Substitutions in a nanobody against a bacterial PTS EIIA type-2 domain-containing protein

Target sequence: MKFREIFKSLKVVLDIEASSKDDAIRKLVDYLPVEKTKKELLYNAIMKRESLGSTGIGDGIAVPHARSLIPKDMCIVIGRLKNPIDFNSLDGKPVKLLFLIVAPPHDTKNRYLITLGKIAELSREISRDKRIFEVETEEEFVNELEKLLDKKS

Starting nanobody (VHH) sequence: QVQLVESGGGSVQAGGSLRLSCAASGSISDLKSVGWYRQAPGKQRELVAAITGDGDTAYADFVKGRFTISRDNAKNTVYLQMNSLKPEDTAVYYCKAARPNRVNPNRLDNYWGQGTQVTVSS

In silico complex, binder last:
Amino acid sequence: MKFREIFKSLKVVLDIEASSKDDAIRKLVDYLPVEKTKKELLYNAIMKRESLGSTGIGDGIAVPHARSLIPKDMCIVIGRLKNPIDFNSLDGKPVKLLFLIVAPPHDTKNRYLITLGKIAELSREISRDKRIFEVETEEEFVNELEKLLDKKS
Amino acid sequence: QVQLVESGGGSVQAGGSLRLSCAASGSISDLKSVGWYRQAPGKQRELVAAITGDGDTAYADFVKGRFTISRDNAKNTVYLQMNSLKPEDTAVYYCKAARPNRVNPNRLDNYWGQGTQVTVSS
């Protein structure tokens, strides 16, 4: 599955100020393309999933996620924080980069699970490539992320 | 149960240095990470620096280059060396430890010290 299929509905936000897991997730939910009145429900769904175990997958990366009837299709918001925060990640490292993912319960092509798997695989490549943390614009961020996902571009 | 005791706080003039210590009641080699946080009046508590059991470090952008976190496993102590202090560094500094939960190792338990005051005058 190629970058454009995974990140069909993508918003990138750089240098977000957040002091906690809750604050970071709430700020990213605000960028989802859903009605404002539904954003609290999505926040609660994501935090409910987070309470079962941290989505901090290591090396400063987290993937807060949930299934919900609210989005029409899978949506991804990528947030790069200005300062790292405690996320209770399994490797004990604070988190600076979040991939927030919401998807409907019915996903006949398993896009949700495939996307989570690809982001986890990509996170190892991000840990080795410092440019994704140093780029100054959303366009540069997206271009660097695309290179990491697609070997031949 | 992990008890954390901070020390080394105090008053210093701008440009000065302080070294904070966080002594743990048990072996710090069992901890996933130890971090320093600070809370200034009217602000939320924020990460300053963290060190993992493997020795990897992370710093907030506002203190990078001036502060150094380190650990001494033999003394079960984590240090924060604070150089080139500024008045905006004035805060209560807290030590936090994270340890794998004994029932669910996919979760971390957090333990906090009571804090030490750092005051930087101009």
């Amino acid at each position: 599955m190629k970058f454009r299929e995974i990140f069909k509905s993508l918003k990138v936000v750089l240098d977000i100020e957040a002091s906690s897991k809750d604050d970071a997730i709430r700020k990213l939910v605000d960028y989802l393309p859903v009605e404002k009145t539904k954003k609290e429900l999505l926040y609660n769904a994501i935090m409910k999933r987070e309470s079962l175990g941290s989505t901090g997958i290591g090396d400063g990366i987290a993937v807060p996620h949930a299934r919900s009837l609210i989005p029409k299709d899978m949506c991804i918001v990528i947030g790069r924080l200005k300062n790292p925060i405690d996320f209770n990640s399994l490797d004990g490292k604070p988190v600076k980069l979040l991939f927030l993912i919401v998807a409907p319960p019915h996903d006949t092509k398993n896009r949700y699970l495939i996307t989570l798997g690809k982001i986890a695989e990509l996170s190892r490549e991000i840990s080795r490539d410092k440019r994704i943390f140093e780029v100054e614009t959303e366009e540069e961020f997206v271009n660097e992320l695309e290179k990491l996902l697609d070997k031949k571009s | 149960q992990v008890q954390l005791v901070e020390s080394g706080g105090g008053s210093v003039q701008a440009g000065g240095s302080l070294r904070l210590s966080c002594a743990a009641s048990g072996s710090i080699s069992d901890l996933k990470s130890v971090g320093w946080y600070r809370q200034a009046p009217g602000k939320q508590r924020e990460l300053v620096a963290a060190i993992t059991g493997d020795g990897d470090t992370a710093y907030a952008d506002f203190v990078k280059g001036r502060f150094t976190i380190s650990r001494d496993n033999a003394k079960n102590t984590v240090y924060l060396q604070m150089n080139s202090l500024k008045p905006e560094d004035t805060a209560v500094y807290y030590c936090k430890a994270a340890r794998p939960n004994r029932v669910n190792p996919n979760r971390l338990d957090n333990y906090w010290g009571q804090g030490t005051q750092v005051t930087v005058s101009s």

The site centered on a target loop from K82 to P94, which presented charged side chains at D86 and K93, amides at N83 and N88, and nonpolar surface at P84, L90 and P94. The nanobody met it with all three CDRs and with its framework, where Y37 lay against target D86, L47 against target P84 and P94, and D61 and F62 against target N83. Binder Q44 reached outside the loop to target S19.

All structures and effects on binding described here came from computation, and none was measured. Numbering is sequential along each chain and follows no antibody scheme. Every substitution was made in the binder, and each step was compared with its parent, the best design up to that point.

Step 1. A50F enlarged a CDR2 alanine that rested on target P94. Predicted binding was weaker, and the parent was kept. The phenylalanine touched target K93 as well as P94, and binder Y37 gained a hydrogen bond to target D86. Added contacts did not account for the decline, though the ring may have crowded a spot better suited to a methyl group.

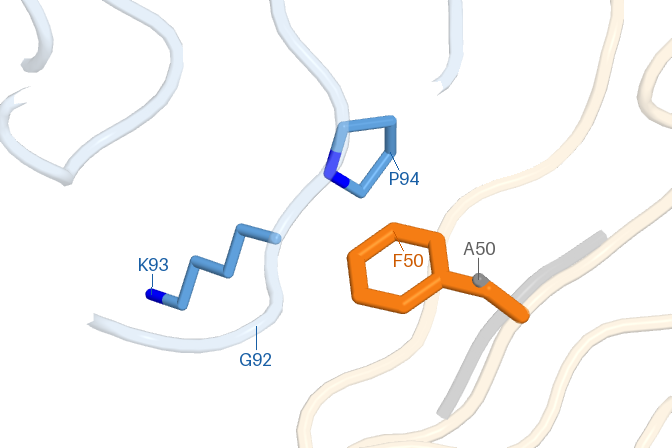
A50F is shown with the old side chain in gray, the new one in orange, and target G92, K93 and P94 in blue. Each close-up shows one of several predicted models, with close polar atoms joined by dashes; the text follows the consensus of the predictions, so the two can differ.

Step 2. K96P replaced the CDR3 lysine that formed a salt bridge with target D86. The modelled interaction got much weaker, so lysine stayed. The variant could not be placed reliably on the target. Proline removes the positive charge and also restricts the backbone, and either could have been responsible.

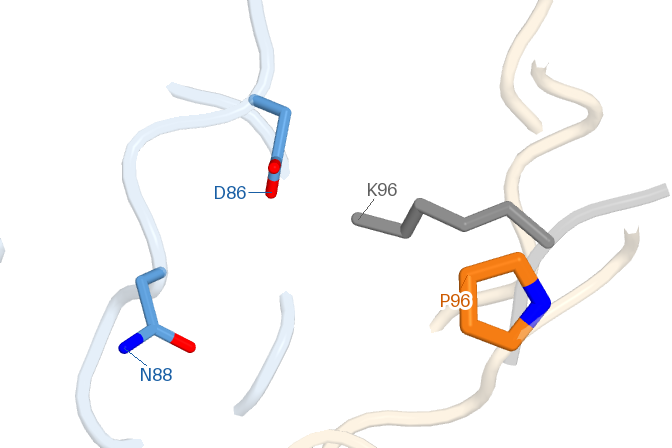
K96P is shown with target D86 and N88.

Step 3. D56E lengthened a CDR2 aspartate that lay against target K93 and formed a salt bridge with it. The predicted effect was about neutral, and the substitution was not adopted. Glutamate made the same contacts, suggesting that the flexible lysine could pair with an acid of either length.

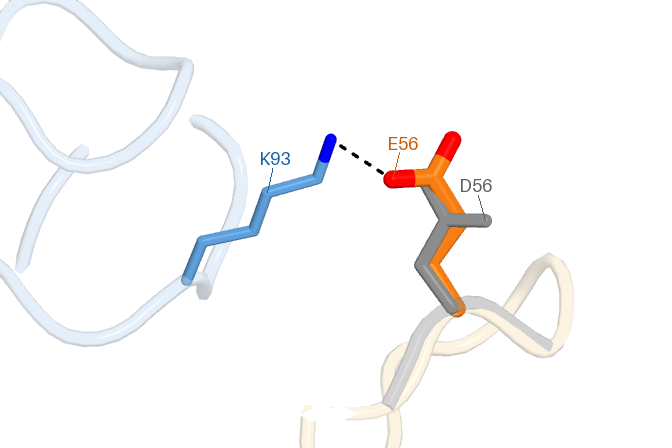
D56E appears beside target K93.

Step 4. T52Y+P105L changed a CDR2 threonine in contact with target K93 and a CDR3 proline that grazed target L90. The pair was computed to be highly unfavorable and was dropped. No dependable pose emerged. Tyrosine may have been too large so close to the target loop, but neither substitution was tested alone.

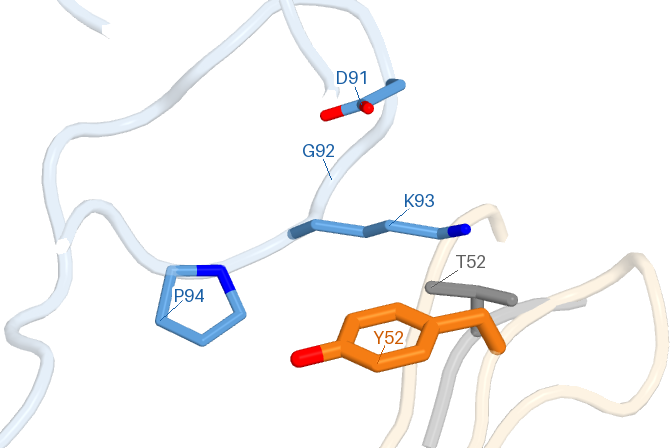
T52Y is drawn with target D91, G92, K93 and P94.

Step 5. N110A removed the CDR3 amide that hydrogen-bonded to target N88. Predicted binding was far weaker, and asparagine was retained. The binder's position on the target became uncertain. Since an alanine side chain cannot hydrogen-bond, the result suggested that this polar contact helped to anchor CDR3.

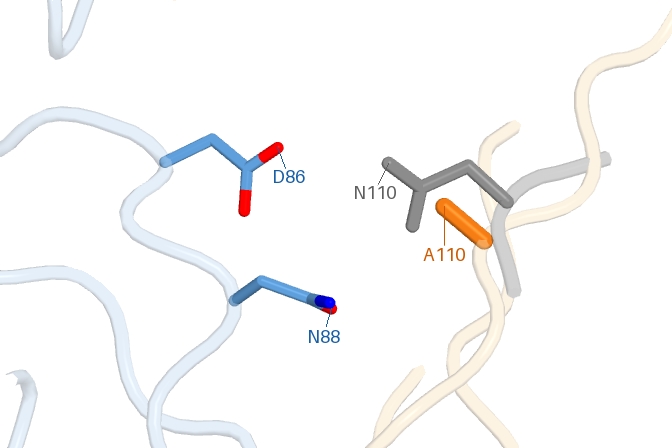
N110A is shown with target D86 and N88.

Step 6. P100I+P105R replaced two CDR3 prolines, of which P100 had no stable target contact and P105 only brushed target L90. The modelled interaction got stronger, and this variant became the parent. I100 still lacked a stable contact and R105 only brushed L90, but binder L108 now packed against that target leucine. Removing the prolines may have let CDR3 settle into a better hydrophobic contact, although the share of each substitution was unknown.

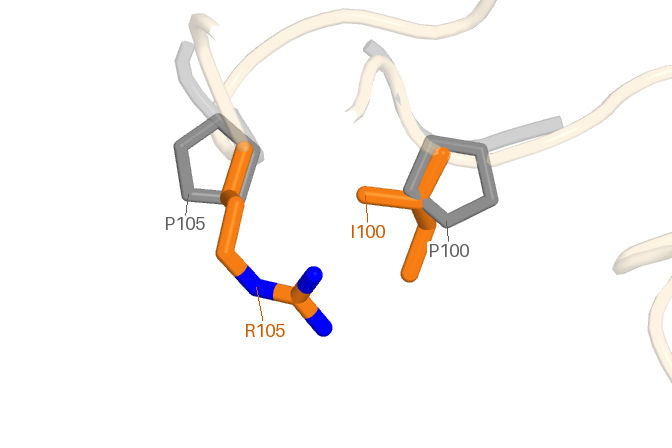
P100I+P105R is shown with no target residue near enough to draw.

Step 7. K96H+L108T altered the lysine paired with target D86 and the leucine lying on target N88 and L90. The predicted effect was strongly negative, and the parent stood. The binder took a different pose, in which neither new residue held a contact with the target. Histidine is shorter than lysine and mostly uncharged, while threonine offers less nonpolar surface than leucine, so both could have contributed.

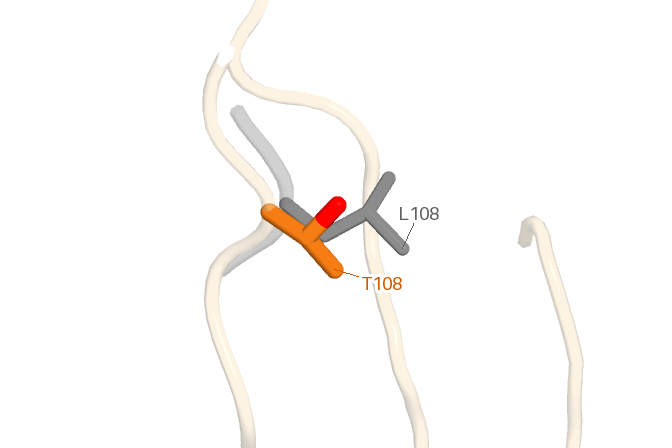
L108T is shown with the parent laid onto the variant's pose and no target residue within drawing range.

Step 8. A58L+Y59F changed neighboring CDR2 residues, an alanine against target P94 and a tyrosine in marginal contact with target P84. Predicted binding was much weaker, and neither was kept. Without a trustworthy pose, the cause remained open. Leucine might have crowded target P94, or the tyrosine hydroxyl might have supported the binder's own structure.

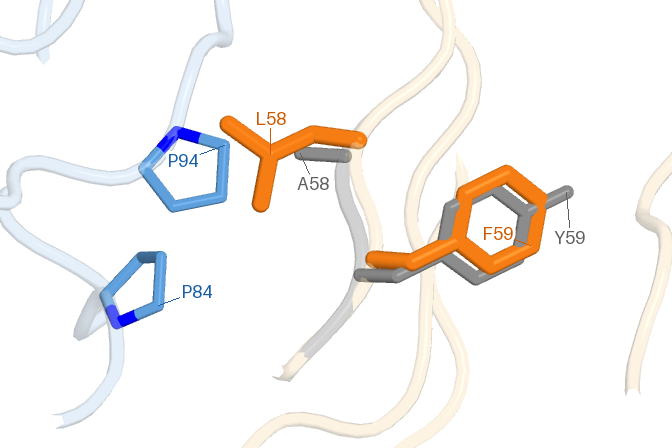
A58L+Y59F is drawn with target P84 and P94.

Step 9. T52V+N110S replaced a threonine that, in this parent, lightly touched target D91, G92 and K93, along with the asparagine bonded to target N88. The combination was computed to be very unfavorable and was discarded. It gave no reliable placement. Serine may have been too short to reach N88, consistent with step 5, though a cost from valine could not be excluded.

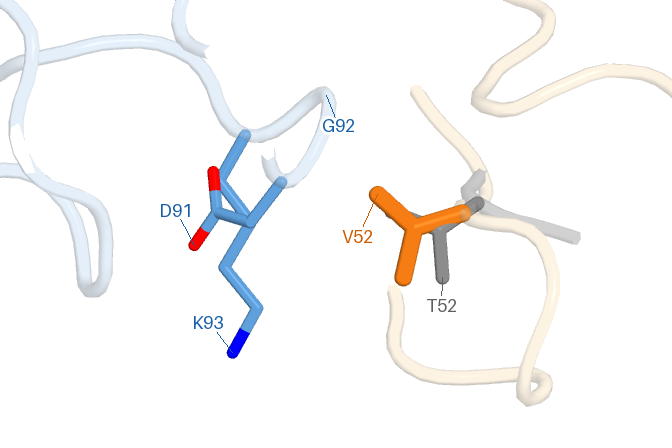
T52V appears with target D91, G92 and K93.

Step 10. R102P exchanged a CDR3 arginine that had no persistent contact with the target. Predicted binding was essentially unchanged, and the parent was retained. Proline made no lasting contact either, so the arginine's charge probably mattered little here.

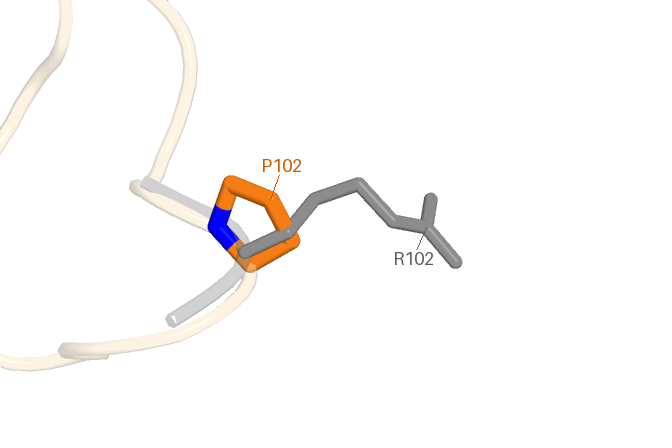
R102P is shown with no target residue close enough to include.

Step 11. N106R replaced a CDR3 asparagine that skimmed target L90. The predicted effect was positive, and the substitution was carried forward. Arginine also just skimmed L90, but its neighbor R107 gained a hydrogen bond to the backbone of target L52, while binder Q44 lost its packing against target S19. The benefit may have been indirect, through a shift of CDR3 that brought R107 to the target.

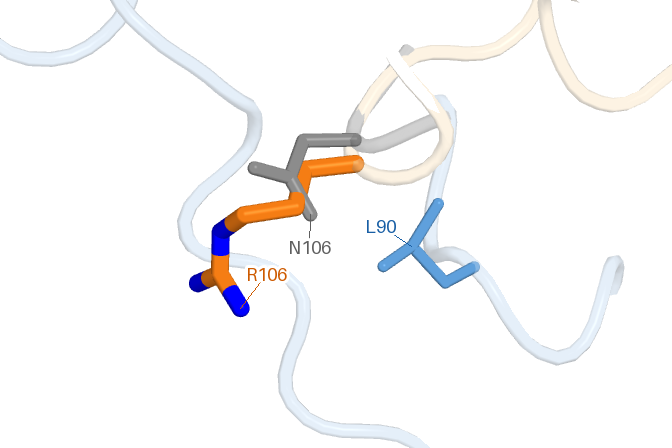
N106R is drawn beside target L90.

Step 12. K32I+K96N removed two lysines, one in CDR1 lying along target L90 and D91 and the other paired with target D86. The modelled interaction got far weaker, so both lysines stayed. The complex could not be modelled with confidence. Loss of the charge facing D86 was a plausible cause, shared with steps 2 and 7, but the effect of K32I was not isolated.

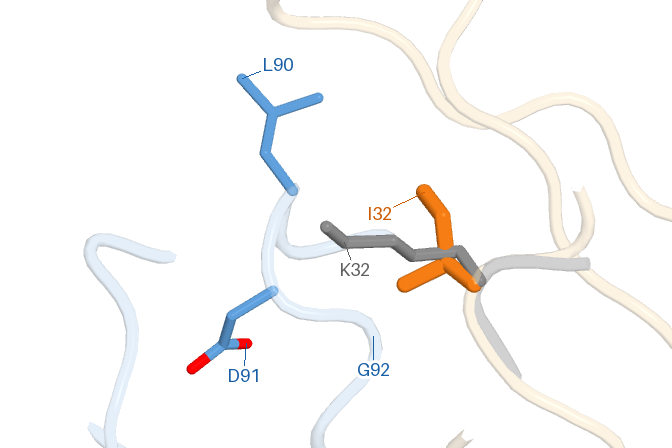
K32I is shown with target L90, D91 and G92, with the variant laid onto the parent's pose.

Step 13. D54S+N101S put serines at a CDR2 and a CDR3 position, neither in steady contact with the target. The pair was computed to be favorable and entered the parent. The serines made no steady contacts either, so the contacts left the gain unexplained. Removing a negative charge might have eased longer-range repulsion from target acids such as D91, but either substitution could have been responsible.

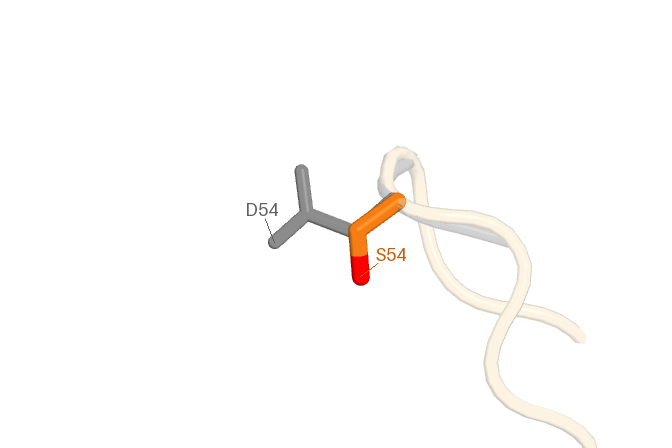
D54S is shown with no target residue near enough to draw.

Step 14. S33G+R106N removed a CDR1 serine that sat against target G92 and hydrogen-bonded to its backbone, and restored asparagine where arginine grazed target L90. Predicted binding was much weaker, and the variant was set aside. Glycine lost the hydrogen bond and scarcely reached G92, while asparagine still grazed L90. The missing bond probably mattered, but the pair also reversed the substitution adopted in step 11.

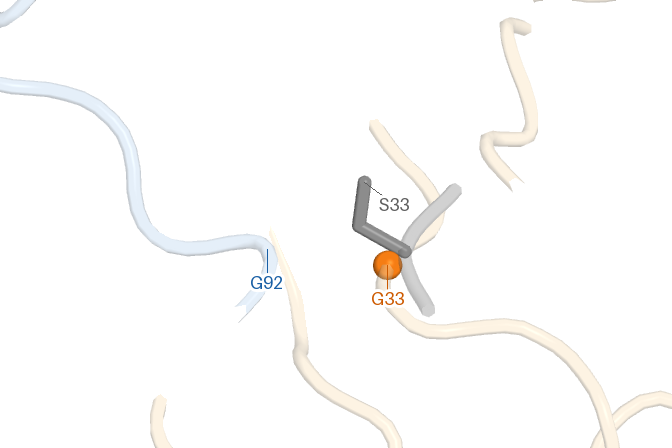
S33G appears beside target G92.

Step 15. G55D added an acidic side chain at a CDR2 glycine with no stable target contact. The modelled interaction stayed about the same, and glycine was kept. Aspartate found no partner on the target, suggesting that this position lay outside the working interface.

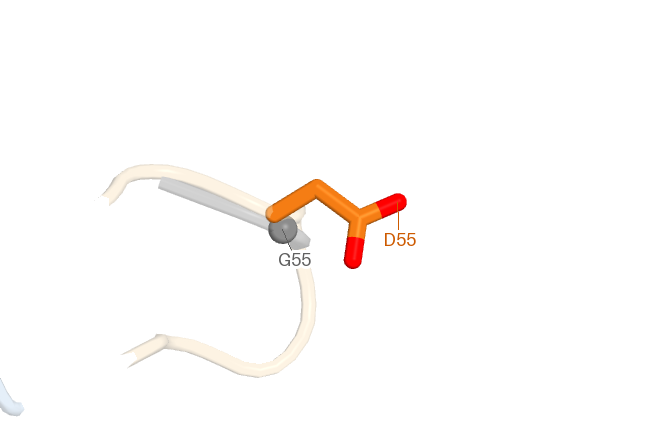
G55D is shown with no target residue within drawing range.

Step 16. G53S+G55D combined that substitution with one at another CDR2 glycine, neither position having a lasting target contact. The predicted effect was roughly neutral, leaving the parent in place. Neither new side chain engaged the target, so this turn appeared to accept small polar residues without benefiting from them.

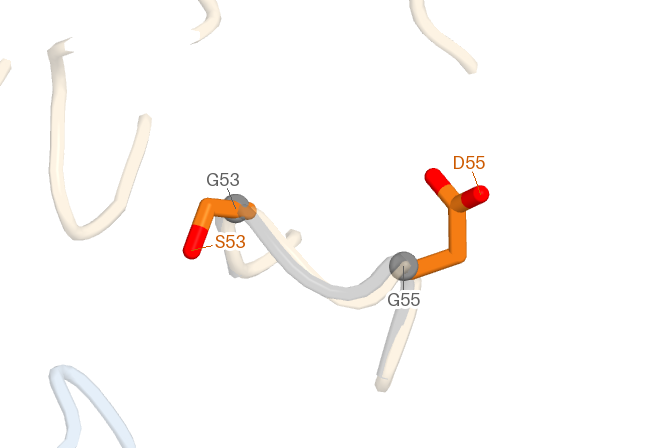
G53S+G55D is shown with no target residue close enough to include.

Step 17. A50W+N110Y placed aromatic rings at the alanine on target P94 and the asparagine bonded to target N88. The pair was computed to be strongly unfavorable and was rejected. Tryptophan touched target K93 and P94, but binder D56 and A58 lost their packing on those respective residues. Tyrosine lay against N88 without the hydrogen bond. Crowding at position 50 and the lost bond at 110 probably both contributed, in line with steps 1 and 5.

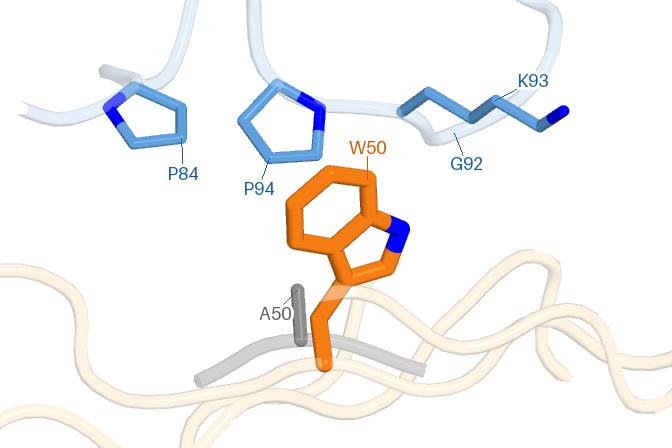
A50W is drawn with target P84, G92, K93 and P94.

The best design was the one from step 13, which carried D54S+P100I+N101S+P105R+N106R. Its predicted binding was far stronger than that of the starting nanobody, and its interface was modelled with confidence.

Final sequence: QVQLVESGGGSVQAGGSLRLSCAASGSISDLKSVGWYRQAPGKQRELVAAITGSGDTAYADFVKGRFTISRDNAKNTVYLQMNSLKPEDTAVYYCKAARISRVNRRRLDNYWGQGTQVTVSS

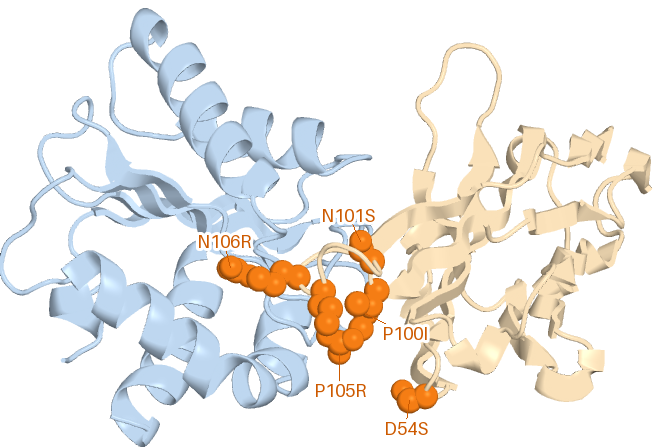
The whole final complex is shown with the target in pale blue, the binder in pale orange, and the side chains that differ from the start as orange spheres.

The predictions favored a binder that matched the target loop's polar groups, with lysine at 96 for target D86, asparagine at 110 for target N88, and probably serine at 33 for the backbone of target G92. Either acid served at 56, opposite target K93. Alanines at 50 and 58 fitted against target P94, binder L108 covered target N88 and L90, and binder K32 lay along target L90 and D91. The evidence for positions 32, 33, 58 and 108 came only from paired substitutions. Framework residues Y37, Q44, L47, A60 and D61 also contacted the target but were never varied, nor was binder R107, which in the final model bonded to the backbone of target S51.

The predicted gains came from the margins of the interface, with isoleucine at 100, arginines at 105 and 106, and serines at 54 and 101, none of which made more than a glancing contact. The models therefore favored keeping the central contacts and adjusting the loops around them. They disfavored aromatic bulk at 50, possibly larger residues at 52 and 58, and every variant that replaced binder K96 or N110.